Target, UPF0102 protein A3K52_02225 from Candidatus Roizmanbacteria: MMPSSTQVGKLGEKIATDFLTTKGFMIKERNFRTKSGEIDIIAQKDRTIFFIEVKTRVGIKKGKPYESVTPRKLSHLKHTSELYVLQNNLKTYKLSLNVISIILSKDQKVQKLDYFDDVML

Starting nanobody (VHH): QVQLQESGGGLVQAGGSLRLSCAASRSLYSIDMMNWYRQPPGMQRELVATIFNDGSLYYADSVKGRFTISRDRARNTVYLQMNSLKPEDTGVYYCNAVIRHGNTNSYDFYWGQGTQVTVSS

The two are predicted to dock like this:
């Protein structure tokens, strides 16, 4: 039984949140939305704010590398992150744009997680 | 690549204790994190506890002070001691191993079959 794409996305964000928490991140906000885009997870560790896009797939293909964050998507992530910084007076913090790619099994167990830190435009 | 076998689940009265075991087919020295997850009836799977390779620990707030994760590296086994059990602790408990791929931020996840814990009132 295949879950809907919305259910898959929500589960991926939960898995990413749990993973980040075990790595010592504090989750600041989820699903931050503006006219220019959306950021799935905003987290903090030390004096760095992490803006994280989560990509989740259900698949049997092990080891497929995460390939497909386009320059356009990164530009939208960057612009939206700058708006968050202004709204929350975070100009003195270091900022990092990140992608987490998750592969789930058909029974919704995480099989692989790739964390792409500091993806710059 | 890693086989995990949970044991120790069962039926217990509220206030009671159980100890879960998870035997790994691979040296614990080669595993970056060992986790216990649980899935309550009709709910999403949630992280319960983590033991990292370096011995540092994580606990979900809902179990802190009642559950203890530990390991025996000689036996390649991880344990979850569950004290002061409550009906809300009922669920399927899964052992999970996370292995970092070299110096990358790529992580493979391996799962056991699960063991049922039922806490009666």
């Amino acid at each position: 039984m295949m879950p809907s794409s919305t259910q898959v996305g929500k589960l991926g964000e939960k898995i990413a949140t749990d993973f980040l928490t075990t790595k010592g991140f504090m989750i600041k906000e989820r699903n931050f939305r503006t006219k220019s885009g959306e950021i799935d997870i905003i987290a903090q560790k030390d004096r760095t704010i992490f803006f994280i896009e989560v990509k989740t797939r259900v698949g049997i293909k092990k080891g497929k590398p995460y390939e497909s964050v386009t320059p356009r998507k990164l530009s939208h992530l960057k612009h939206t992150s700058e708006l968050y910084v202004l709204q929350n007076n975070l100009k003195t913090y270091k900022l990092s744009l990140n992608v987490i790619s998750i592969i789930l099994s058909k029974d919704q167990k995480v099989q692989k997680l790739d964390y792409f830190d500091d993806v710059m435009l | 690549q890693v086989q995990l076998q949970e044991s120790g689940g069962g039926l217990v009265q509220a206030g009671g204790s159980l100890r879960l075991s998870c035997a790994a087919s691979r040296s614990l020295y080669s595993i970056d994190m060992m986790n216990w997850y649980r899935q309550p009836p009709g709910m999403q799977r949630e992280l319960v506890a983590t033991i990292f390779n370096d011995g540092s620990l994580y606990y979900a707030d809902s179990v802190k002070g009642r559950f203890t994760i530990s390991r025996d590296r000689a036996r390649n086994t991880v344990y979850l001691q569950m004290n002061s059990l409550k009906p809300e602790d009922t669920g399927v408990y899964y052992c999970n191993a996370v292995i970092r791929h070299g110096n990358t931020n790529s992580y493979d996840f391996y799962w056991g079959q699960g063991t049922q814990v039922t806490v009666s009132s």

The site comprises a helical stretch of the target (Asp18 to Lys23), a loop (Asp107 to Val110) and the strand that follows it (Gln111 to Asp117). The binder's CDR3 runs along this strand, with backbone hydrogen bonds from its Asn105, Tyr107 and Phe109 to target Tyr115, Leu113 and Gln111, respectively. CDR2 rests on the helix, and framework residues meet both helix and loop.

Residues are numbered sequentially along each chain, without an antibody numbering scheme. All structures and binding outcomes here are computed, and none comes from an experiment. Each trial edits the best design so far, called the template.

## Trial 1: positions 105, 106 and 109

With Asn105→Lys, Ser106→Lys and Phe109→Gln, predicted binding is greatly reduced. In the template, binder Ser106 hydrogen-bonds to target Lys112 and Asp114, and Phe109 packs along target Val110 to Leu113. The variant cannot be placed reliably, so its contacts are unknown. Charge repulsion near target Lys112 and loss of the aromatic ring are both plausible causes.

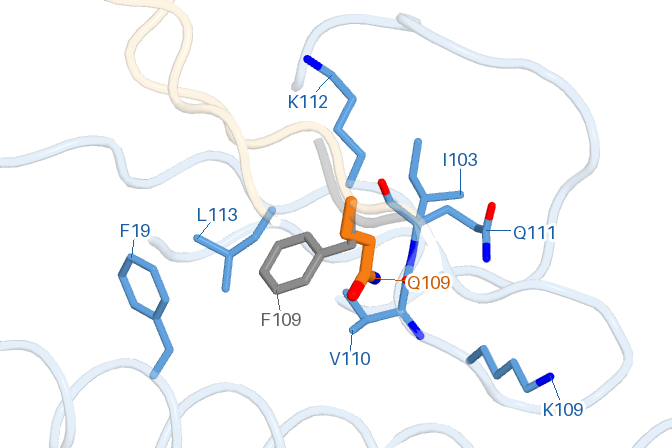
Phe109→Gln overlaid on the template's pose near target Phe19 and Val110 to Leu113, with the old side chain gray, the new one orange and target residues blue. Here and below, any dashes link polar atoms that lie close in one sampled model; some don't hold up in repeat predictions, and the text doesn't count them.

## Trial 2: positions 52, 106 and 109

Phe52→Ile, Ser106→Thr and Phe109→Leu together give a large predicted loss. Binder Ile52 only grazes target Thr22, and Thr106 keeps the hydrogen bond to target Asp114 but not to Lys112. Leu109 retains its backbone bond while giving up packing on target Gln111 and Leu113. New helix contacts from binder Met33 and Thr50 apparently fail to compensate.

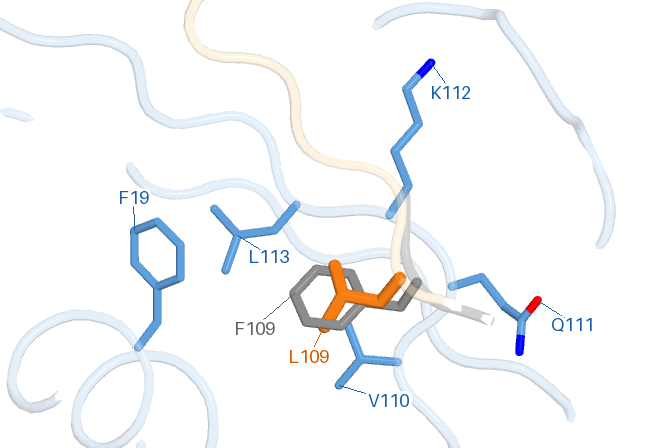
Phe109→Leu beside target Phe19 and Val110 to Leu113.

## Trial 3: position 50

Thr50→His leaves predicted binding essentially unchanged. The larger histidine packs against target Thr22, which threonine hardly reaches, but the added contact brings no evident benefit. The edit is not kept.

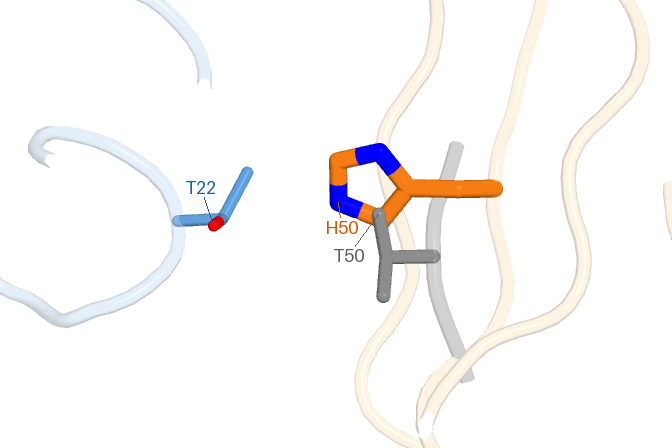
Thr50→His beside target Thr22.

## Trial 4: position 109

Phe109→Leu alone is expected to reduce affinity sharply. The template's ring lies along target Val110 to Leu113, whereas the variant has no dependable binding pose. Leucine is also hydrophobic, so the size and flat shape of phenylalanine probably matter. This edit could by itself account for the loss in trial 2.

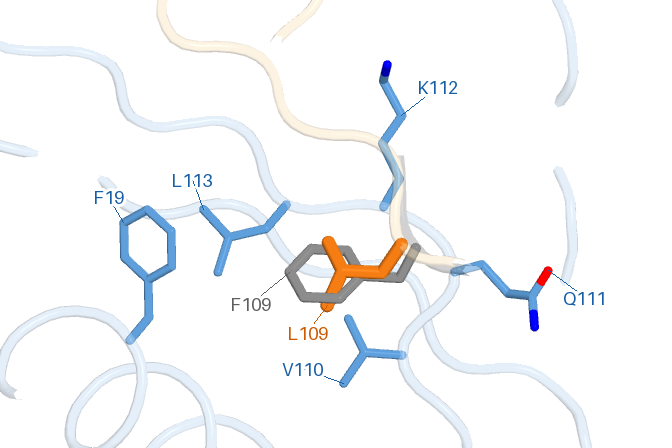
Phe109→Leu with target Phe19 and Val110 to Leu113.

## Trial 5: positions 56, 58 and 105

With Ser56→Arg, Tyr58→Asp and Asn105→Gln, predicted binding is improved. Binder Gln105 keeps the backbone bond and packing with target Tyr115, and its longer side chain adds a hydrogen bond to target Asp117. Arg56 brushes target Thr22, where serine had no stable contact, while Asp58 gives up the tyrosine's packing on target Thr21 and Thr22. The trial does not show which edit is responsible. All three enter the template.

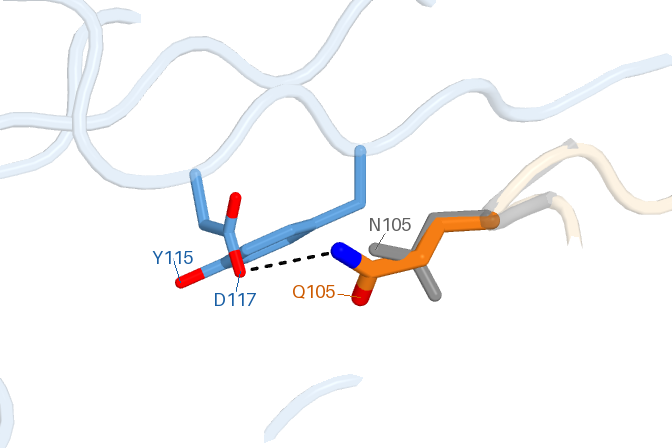
Asn105→Gln beside target Tyr115 and Asp117.

## Trial 6: position 52

Phe52→Leu is expected to enhance affinity. Both side chains pack on target Thr22, and binder Leu47 regains the contact with target Asp18 that it has in the starting design. The smaller, more flexible leucine may let this face settle better against the helix. The edit is carried forward.

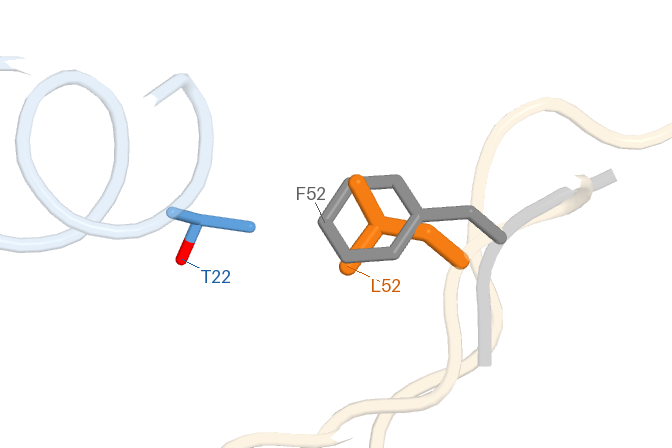
Phe52→Leu beside target Thr22.

## Trial 7: positions 52, 105 and 106

For Leu52→Phe, Gln105→Lys and Ser106→Thr, predicted binding is much weaker. Binder Lys105 forms a salt bridge with target Asp117, but Thr106 again lacks the hydrogen bond to target Lys112. On the helix, binder Leu47 leaves target Asp18, and the template's salt bridge between binder Asp32 and target Lys23 breaks. Undoing the previous edit probably contributes, and the new charge pair does not rescue the combination.

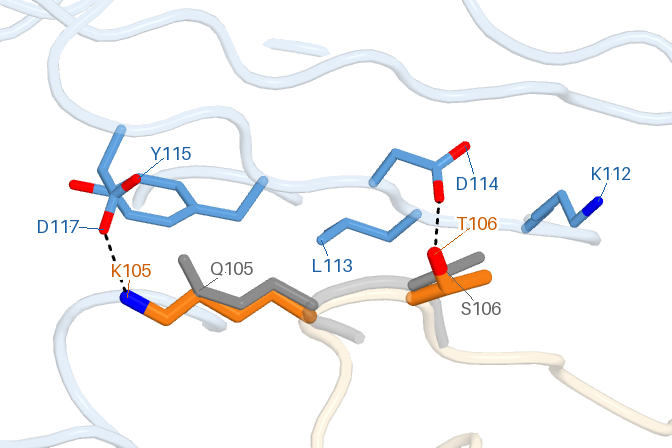
Gln105→Lys and Ser106→Thr along target Lys112 to Tyr115 and Asp117.

## Trial 8: positions 32, 105 and 107

The combination Asp32→Arg, Gln105→Val and Tyr107→Ile is predicted to be very harmful. No trustworthy pose emerges, so any explanation rests on the template. Arginine puts a positive charge where binder Asp32 pairs with target Lys23, and isoleucine removes the ring that packs on target Phe19 and Lys23. Valine cannot hydrogen-bond to target Asp117. The individual costs are unresolved.

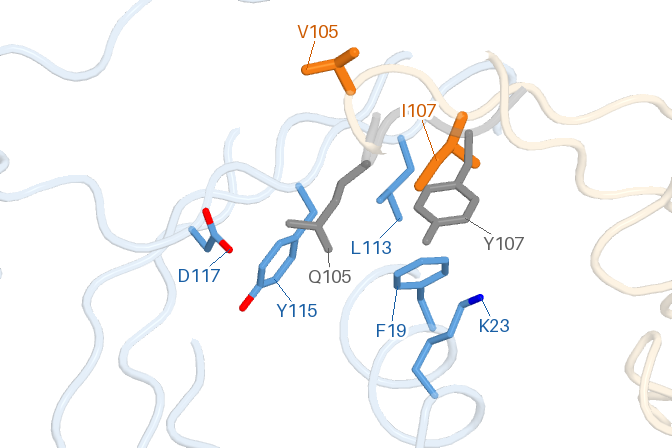
Tyr107→Ile and Gln105→Val overlaid on the template's pose, with target Phe19, Lys23, Leu113, Tyr115 and Asp117.

## Trial 9: positions 105, 106 and 109

Gln105→Thr, Ser106→Asn and Phe109→Ile produce a large predicted loss. Binder Thr105 trades the bond to target Asp117 for another to the backbone of target Tyr115. Asn106 lies against target Asp114 but makes neither of serine's hydrogen bonds. Ile109 misses target Leu113, and binder Tyr107 comes off target Lys23. Backbone pairing persists at positions 105 and 109, which suggests that it is insufficient without well-fitting side chains.

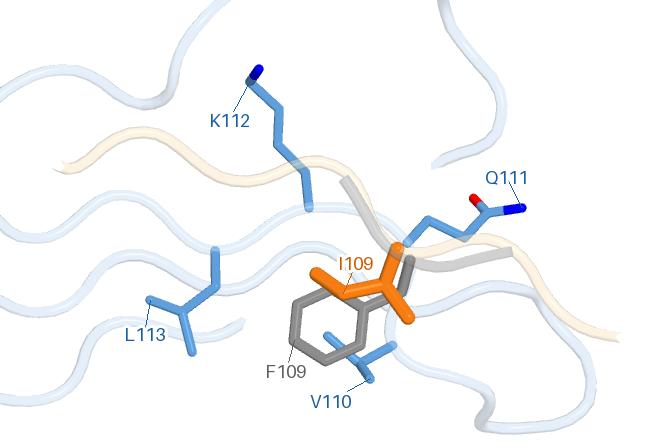
Phe109→Ile beside target Val110 to Leu113.

## Trial 10: position 105

The reversion Gln105→Asn is predicted to be harmless, though no better. Asparagine keeps the backbone bond and packing with target Tyr115 but loses the bond to target Asp117. The template's salt bridge between binder Asp108 and target Lys112 also disappears. Neither contact seems essential, which makes Gln105 a doubtful explanation for the predicted gain in trial 5. The template retains glutamine.

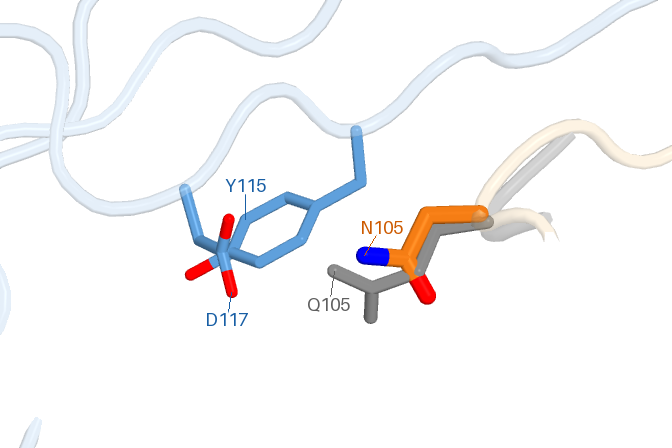
Gln105→Asn beside target Tyr115 and Asp117.

## Trial 11: positions 32, 33 and 105

With Asp32→Ser, Met33→Ile and Gln105→His, predicted binding is reduced. Binder Ser32 cannot form the salt bridge with target Lys23, while Ile33 packs on target Thr22 as methionine does. His105 holds target Tyr115 but not Asp117, and binder Ser106 and Asp108 both lose their polar contacts with target Lys112. Weaker pairing with these target lysines is a possible cause, although no edit is isolated.

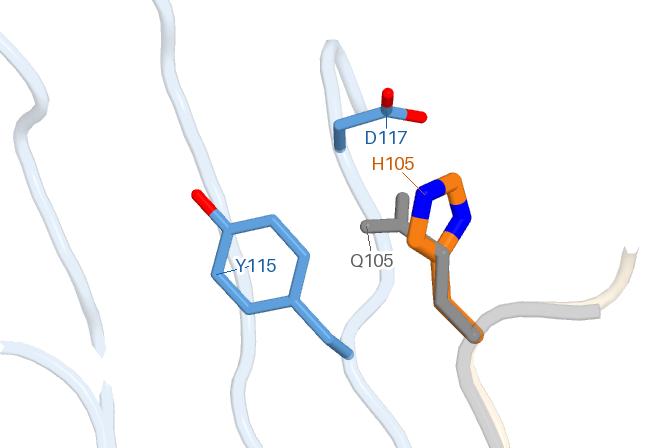
Gln105→His beside target Tyr115 and Asp117.

## Trial 12: positions 105, 108 and 109

After Gln105→Trp, Asp108→Leu and Phe109→Trp, predicted binding is far weaker. Binder Trp105 stays on target Tyr115 without bonding to Asp117. Leu108 replaces the salt bridge to target Lys112 with simple packing, and binder Ser106 loses its bond to that lysine. Trp109, despite its size, no longer packs on target Lys112 or Leu113, suggesting that a bigger ring fits less well.

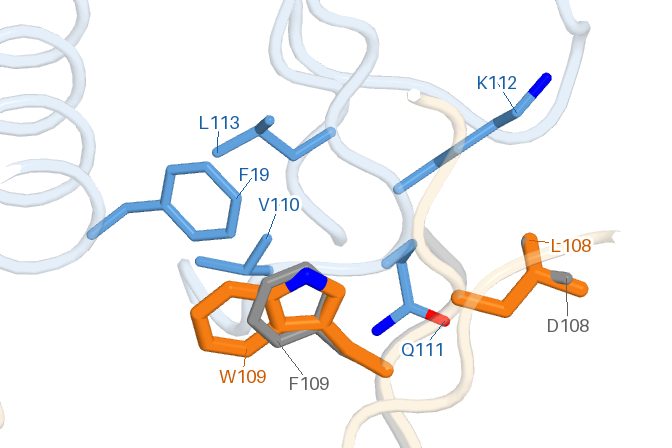
Phe109→Trp and Asp108→Leu near target Phe19 and Val110 to Leu113.

## Trial 13: position 109

Phe109→His is predicted to be harmful. Histidine preserves the backbone bond to target Gln111 and packing on target Val110 and Gln111, but loses Lys112 and Leu113. Its smaller, more polar ring is probably a poorer partner for the leucine and the hydrocarbon stem of the lysine.

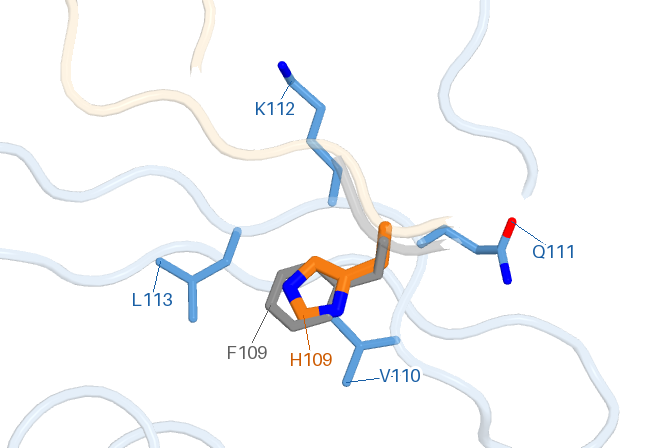
Phe109→His beside target Val110 to Leu113.

## Trial 14: position 105

With Gln105→Met, predicted binding is about the same. Methionine keeps the backbone bond and packing with target Tyr115 and drops the hydrogen bond to target Asp117. As with asparagine, that bond appears dispensable. The edit is not adopted.

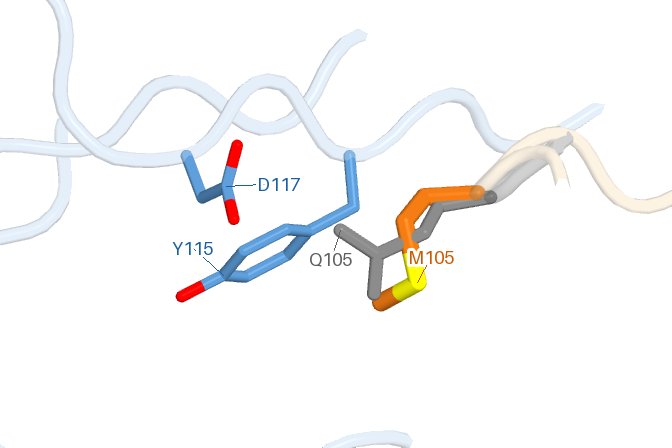
Gln105→Met beside target Tyr115 and Asp117.

## Trial 15: position 56

Arg56→Asn has no appreciable effect on predicted binding. Arginine only skims target Thr22 and asparagine makes no lasting contact, so this position seems peripheral. The template keeps arginine. Of the trial 5 edits, Tyr58→Asp is the one whose position is never tested alone, and its contacts do not explain that predicted gain.

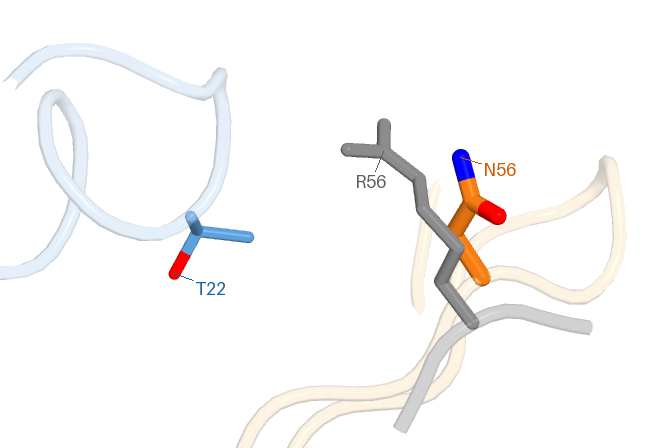
Arg56→Asn near target Thr22.

## The resulting design

The best design is the template from trial 6, carrying Phe52→Leu, Ser56→Arg, Tyr58→Asp and Asn105→Gln. Its predicted binding is much stronger than that of the starting nanobody, and its interface is modelled with confidence.

Final sequence: QVQLQESGGGLVQAGGSLRLSCAASRSLYSIDMMNWYRQPPGMQRELVATILNDGRLDYADSVKGRFTISRDRARNTVYLQMNSLKPEDTGVYYCNAVIRHGNTQSYDFYWGQGTQVTVSS

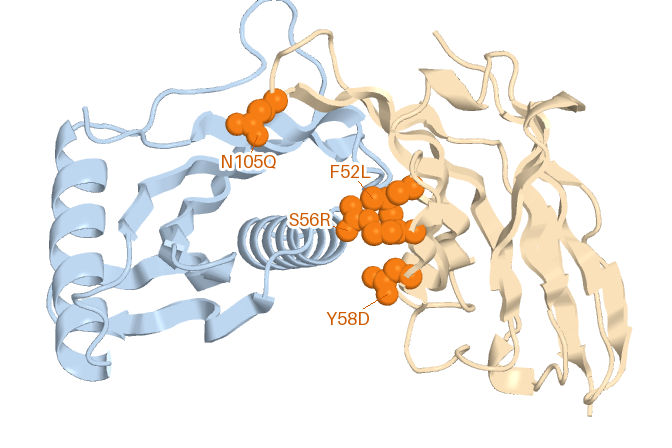
The final complex, with the target pale blue, the binder pale orange and side chains that differ from the start shown as orange spheres.

The predictions favor a CDR3 paired with the target strand through the backbones of binder positions 105, 107 and 109. Position 109 has the clearest requirement: phenylalanine, spanning target Val110 to Leu113. Leucine and histidine each weaken predicted binding alone, and no combination containing glutamine, isoleucine or tryptophan there fares well. Position 105, against target Tyr115, accepts glutamine, asparagine or methionine about equally.

On the helix, the predictions favor leucine over phenylalanine at binder position 52, facing target Thr22, while the edits tried at 50 and 56 matter little. They also support keeping binder Asp32 opposite target Lys23, aromatic Tyr107 against target Phe19 and Lys23, and small, polar Ser106 and acidic Asp108 beside target Lys112, although these positions are only tested in combinations. Binder framework residues Arg45, Tyr94 and Trp111 on the target loop, and Leu47 on the helix, complete the interface and remain untested. The main things to avoid are replacing binder Phe109 and, more tentatively, removing the polar partners of target Lys23 and Lys112 or placing positive charge beside them.